Interviewer: The target is a bacterial 6-carboxy-5,6,7,8-tetrahydropterin synthase: MSTRIFRLTVDDHIMIAHSLQSPFFGPAQGLHGATLSIHATFERAGLDEHGVVMDIGEATGLLDQALAPLRYANLDERPEFEGTYSTTEKVIEHIAETLTSQLPEGHGLRALEVEAEEHPRARAEVRVELV

The starting binder is a nanobody: DVQLVESGGGLVQPGGSLRLSCAASGDLSSFVFVGWYRQAPGKQRELVATITDDGRTYYADSVKGRFTISRDNAKNTVYLQMNSLRPEDTAVYYCNAVRLIGEYGFDFYWGQGTLVTVSS

Predicted structure:
């Protein structure tokens, strides 16, 4: 019997403001707002003793707390992004780092993924290997 | 068209308490988000606590369990109750509020700040 990989995805969204101050980014060089649809995926080989990847309420709560400091923030004023461009990729990298740091000991997960959609036709994703 | 005025700062001994107020000149219920930030000398401004219009709150790890944010829409005021104050809480505290403009725009409003000094 092959090993099964199970994934649990919870979603939320944030609104941010930022500017990407390089000629590379064209119009995005000016301060503008963006709504990011965020999906956090928790991945486990097999299931735990309750037959789940993790409790959905816990997963939803972790995502809410990771997003809370970014809600309605002007990222140009945030130290987490100082010295870099606050691109969608950098934002989801930060979210993934926060989620990883908040995981309980013994979580049993093998990976964590964060995906953001700023526009319906494009998505960015980061994967963190936990084992 | 909206002004935010912080008050309640001052000098307090370690372990003491202060309550900061952020009074809005307009209708506070029109803001989707209100937050408290602080900036210590020589340091970057950091987020302390936030509250959304639907009541979701956030606290920085350094203040969790000691600070409580609340909003009173009837008084157009947001409060930051600060207990068990430590010298590292010394900073200028700023109130920030956000109003949505259309689908993708925001207006950001900032107060002038109120100084909190925690010293023996």

Where do they meet?

Designer: The site spans the target's strand residues M15 to A17 and G33 to T35, helix residues D64, A68 and P69, and a loop stretch from R71 to E82 that includes Y72. Numbering runs sequentially along each chain, with no antibody scheme. The structures and effects on binding are a prediction model's guesses, presumably sensible but not measured.

Interviewer: What does Y104D, in the binder's CDR3, do?

Designer: It is predicted to strengthen binding, and this variant becomes the incumbent, the design that swaps are made in and judged against. The tyrosine only grazes the target's G33, whereas the aspartate's backbone hydrogen-bonds to that of G33. Shedding the bulky ring may let the loop settle against the strand.

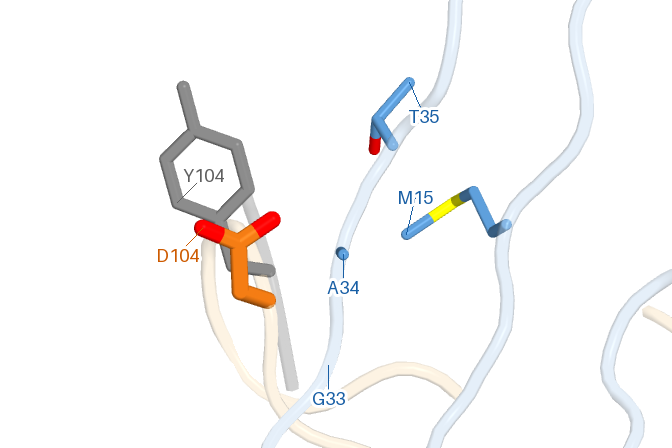
Y104D beside target M15, G33, A34 and T35, with the old side chain gray, the new one orange and target residues blue. Each close-up shows one of several predicted models, with close polar atoms joined by dashes; the text counts only contacts that most of the models share.

Interviewer: And V32W in CDR1 with F108T in CDR3?

Designer: That variant ranks far lower. In the incumbent, V32 rests on the target's Y72, and F108 on its A17, A73 and N74. After the swaps, the binder cannot be placed reliably. Tryptophan may crowd the site, or threonine may cover too little of it, but the two effects can't be separated.

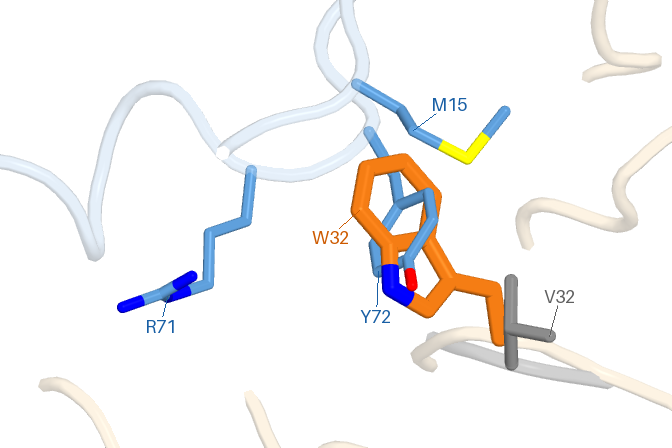
V32W near target M15, R71 and Y72, with the variant laid onto the earlier design's pose.

Interviewer: What about D104E?

Designer: The ranking hardly moves, so D104 stays. Glutamate keeps the backbone hydrogen bond to the target's G33, and its extra length seems to be tolerated.

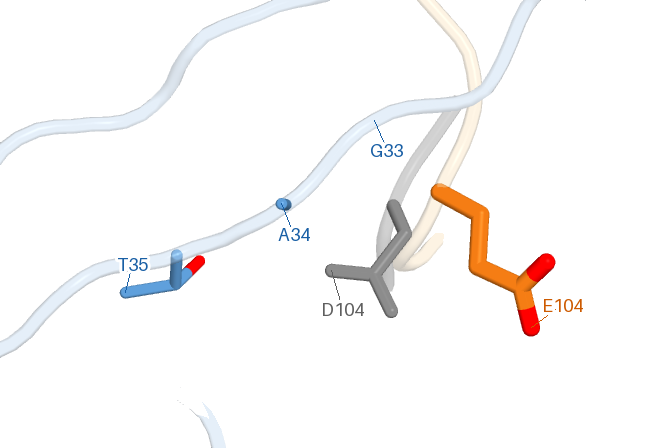
D104E beside target G33, A34 and T35.

Interviewer: How do V32D and, in CDR3, L100A fare together?

Designer: They are predicted to weaken binding greatly. Both original side chains lie against the target's Y72, with L100 also reaching M15, and the variant has no dependable placement. Burying a charge and shortening a hydrophobic side chain could each be costly, so neither takes the blame alone.

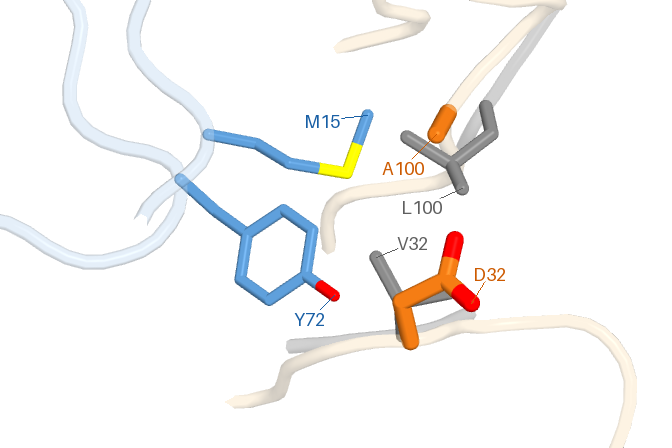
L100A and V32D with target M15 and Y72.

Interviewer: What happens with F33L in CDR1?

Designer: The variant is predicted to bind more tightly and takes over as incumbent. Phenylalanine touches the target's R71 and Y72, while leucine touches only Y72. A lost contact doesn't explain a gain, though the smaller side chain may fit more easily beside that ring.

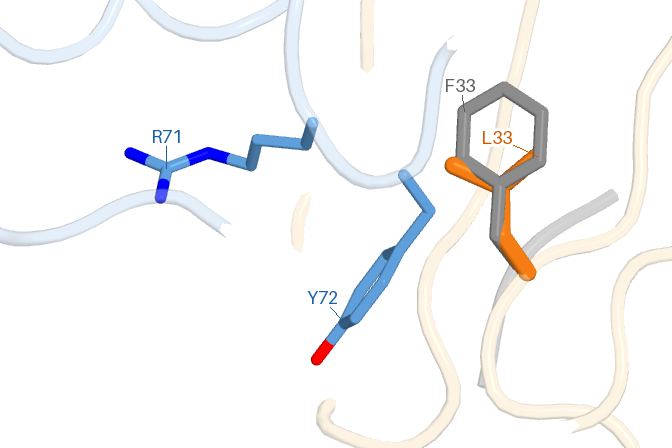
F33L beside target R71 and Y72.

Interviewer: And Y58V, in CDR2?

Designer: It ranks far lower, so Y58 remains. Valine still meets the target's A68 and P69, as tyrosine does, but the binder's framework residue L47 loses touch with P69. I infer that a broad ring seats this side of the nanobody on the helix in a way a short branch cannot.

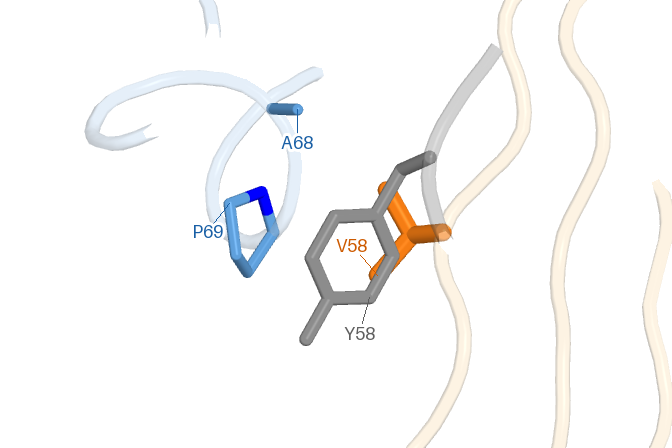
Y58V against target A68 and P69.

Interviewer: What does D104G do?

Designer: Predicted binding is essentially unchanged, and the incumbent keeps D104. Aspartate nestles against the target's G33 and makes the backbone hydrogen bond, while glycine merely brushes it. So the earlier gain may owe more to removing tyrosine than to that bond or the negative charge.

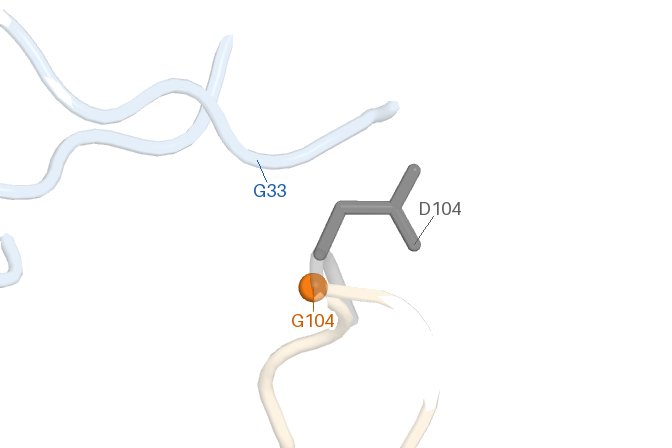
D104G beside target G33.

Interviewer: How about L28I in CDR1 with F106M in CDR3?

Designer: The pair ranks higher, and both swaps are carried forward. Position 28 has no lasting contact with the target either way. Methionine at 106 touches the same target residues as phenylalanine: M15, I16, A17 and Y72. Its flexible chain may follow that largely nonpolar surface better, but L28I could also contribute by shaping CDR1.

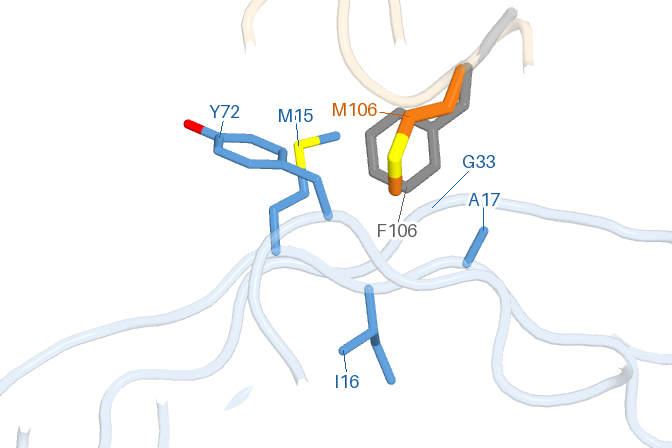
F106M among target M15, I16, A17, G33 and Y72.

Interviewer: What comes of Y58W?

Designer: It ranks about level with the incumbent, which stays. Tryptophan covers the target's A68 and P69 as tyrosine does, consistent with a large aromatic suiting this spot. Elsewhere, the binder's R56 stops leaning on target R71, and its D104 loses the backbone bond to G33, with no evident net cost.

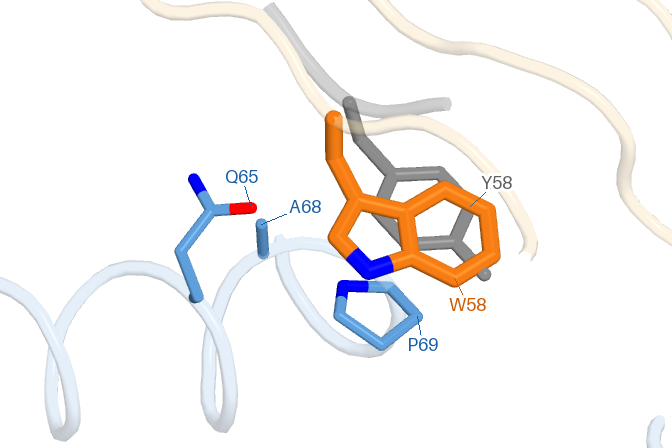
Y58W near target Q65, A68 and P69.

Interviewer: And L33F together with Y58L?

Designer: That variant is predicted to bind far more weakly. The incumbent sets L33 on the target's Y72 and Y58 on its A68 and P69, but the variant's position is too uncertain to read contacts from. It undoes a favorable swap and removes the ring at 58, and both may matter.

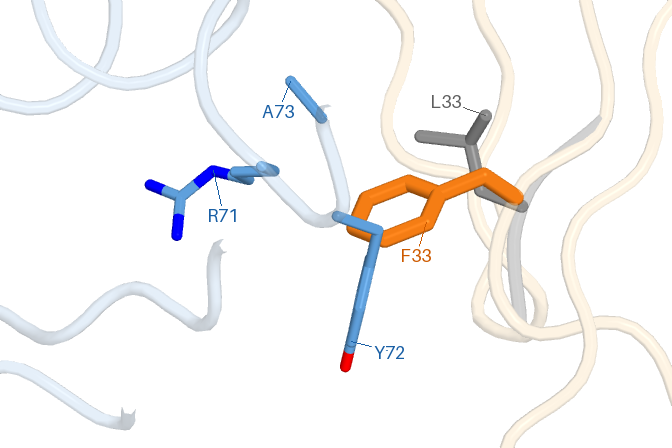
L33F near target R71, Y72 and A73, with the variant superimposed on the earlier design's pose.

Interviewer: What about R56T and Y58D, both in CDR2?

Designer: They rank far lower and are dropped. R56 forms salt bridges with the target's D12 and D64 and lies against R71, despite their shared positive charge. Threonine keeps no stable contact. Aspartate at 58 retains target A68 but loses P69, which the binder's L47 also lets go. Losing the salt bridges, the ring or both could be responsible.

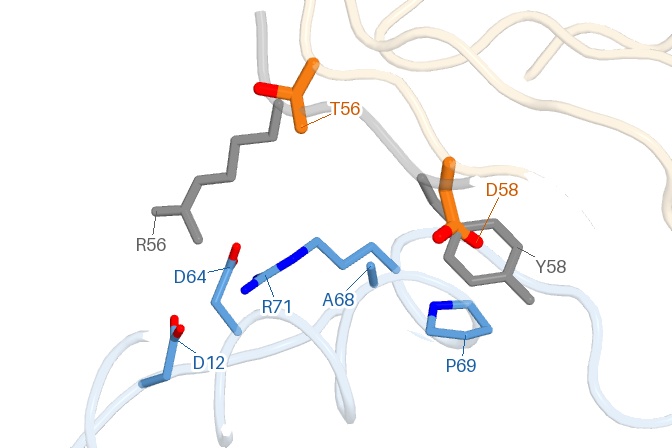
R56T and Y58D with target D12, D64, A68, P69 and R71.

Interviewer: And if Y58D comes with V32S?

Designer: Again, the swaps are predicted to weaken binding sharply. Serine still touches the target's Y72, as valine does. However, binder positions 58 and 47 both lose P69, and R56 loses its bridge to target D12. The recurring loss at P69 casts suspicion on Y58D, though no variant isolates that swap.

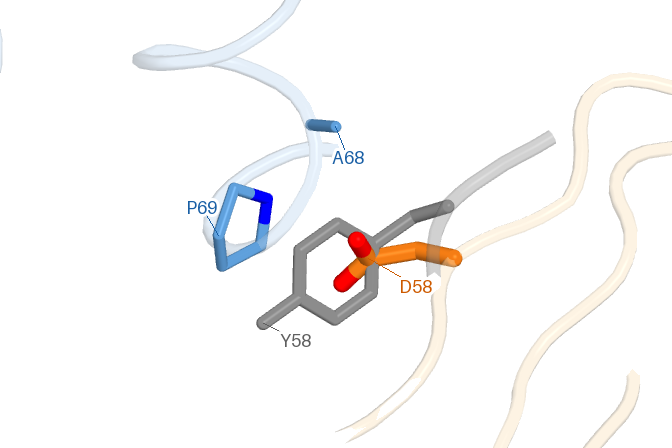
Y58D beside target A68 and P69.

Interviewer: How do T52L in CDR2 and G105E in CDR3 do?

Designer: Together they are predicted to strengthen binding, giving a new incumbent. Leucine, like threonine, sits against the target's Y72 and offers the ring more nonpolar surface. Position 105 has no persistent contact before or after, but neighboring D104 now presses on target G33 and A34 and hydrogen-bonds to T35. Meanwhile, the binder's R56 gives up its bridge to D12 and its packing against R71. Either swap, or both, could drive the gain.

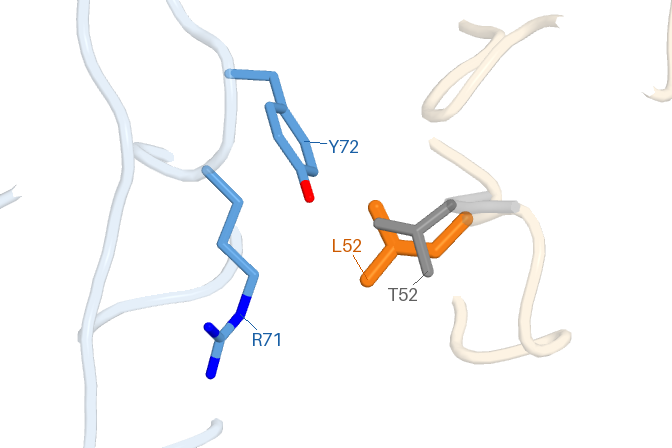
T52L beside target R71 and Y72.

Interviewer: What does L52P do?

Designer: It ranks lower, so leucine stays. The contact with the target's Y72 disappears, which suggests it is useful, although proline may also distort the CDR2 backbone.

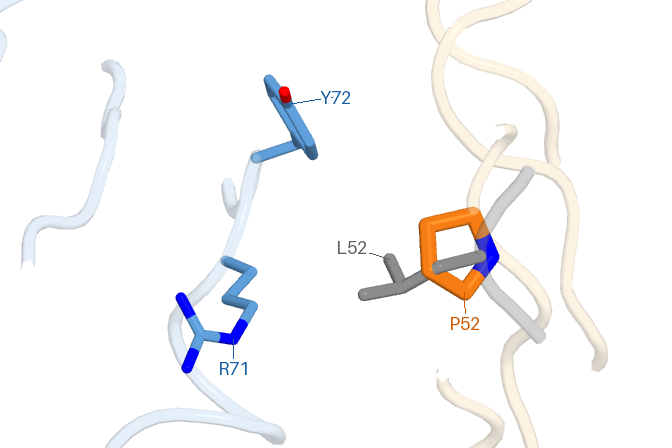
L52P near target R71 and Y72.

Interviewer: And R56Y with D104H?

Designer: This variant is predicted to bind more weakly and is set aside. Tyrosine trades the salt bridge to target D64 for a hydrogen bond and rests against D64 and A68, while removing the like charge near R71. Histidine keeps the bonds to target G33 and T35 but loses A34. The missing charge pair may hurt, as may a ring returning to 104.

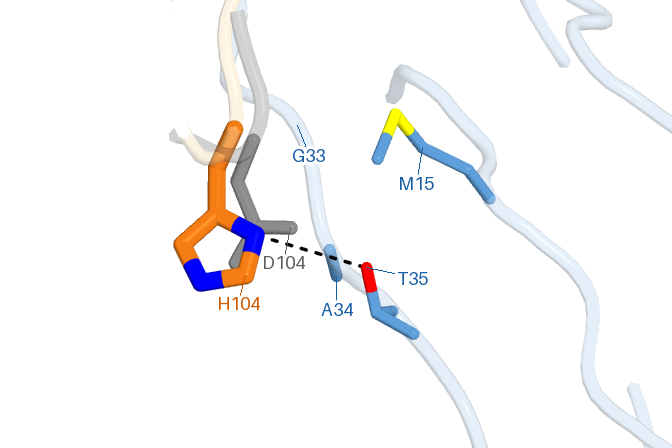
D104H beside target M15, G33, A34 and T35.

Interviewer: Which design comes out best overall?

Designer: The one carrying L28I, F33L, T52L, Y104D, G105E and F106M. It ranks far higher than the start, and its interface is predicted with confidence. Its sequence is: DVQLVESGGGLVQPGGSLRLSCAASGDISSFVLVGWYRQAPGKQRELVATILDDGRTYYADSVKGRFTISRDNAKNTVYLQMNSLRPEDTAVYYCNAVRLIGEDEMDFYWGQGTLVTVSS

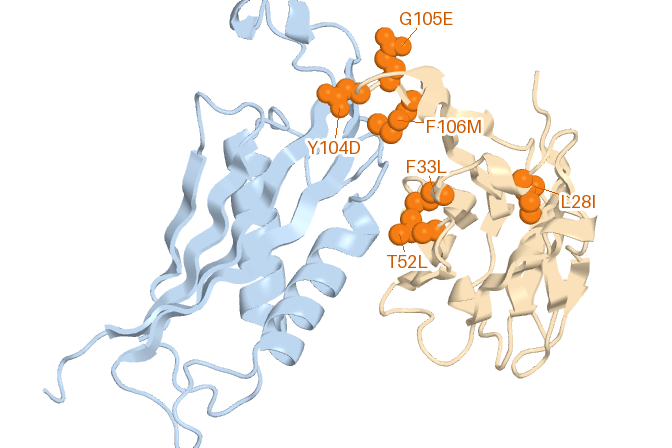
The whole final complex, with the target pale blue, the binder pale orange and side chains that differ from the start as orange spheres.

Interviewer: So what does this target want from a binder?

Designer: The predictions favor a hydrophobic cluster around the target's Y72, built from the binder's V32, L33, L52, V98, L100 and M106. L100 and M106 extend it onto the strand at M15, and F108 covers target A17, A73 and N74. At the target's A68 and P69, they favor a large aromatic at binder position 58, tyrosine or tryptophan, with L47 alongside.

Polar contacts complete the modelled interface: binder R56 pairs with target D64, Q44 bonds to E82, and D104 bonds to G33 and T35. Position 104 seems forgiving, since glutamate and glycine rank about level with aspartate where compared.

The predictions argue against valine at 58, proline at 52, phenylalanine at 33 and tyrosine at 104. On the less certain evidence of paired swaps, they also discourage leucine or aspartate at 58, bulky or polar residues at 32, shrinking L100 or F108, and giving up the arginine at 56.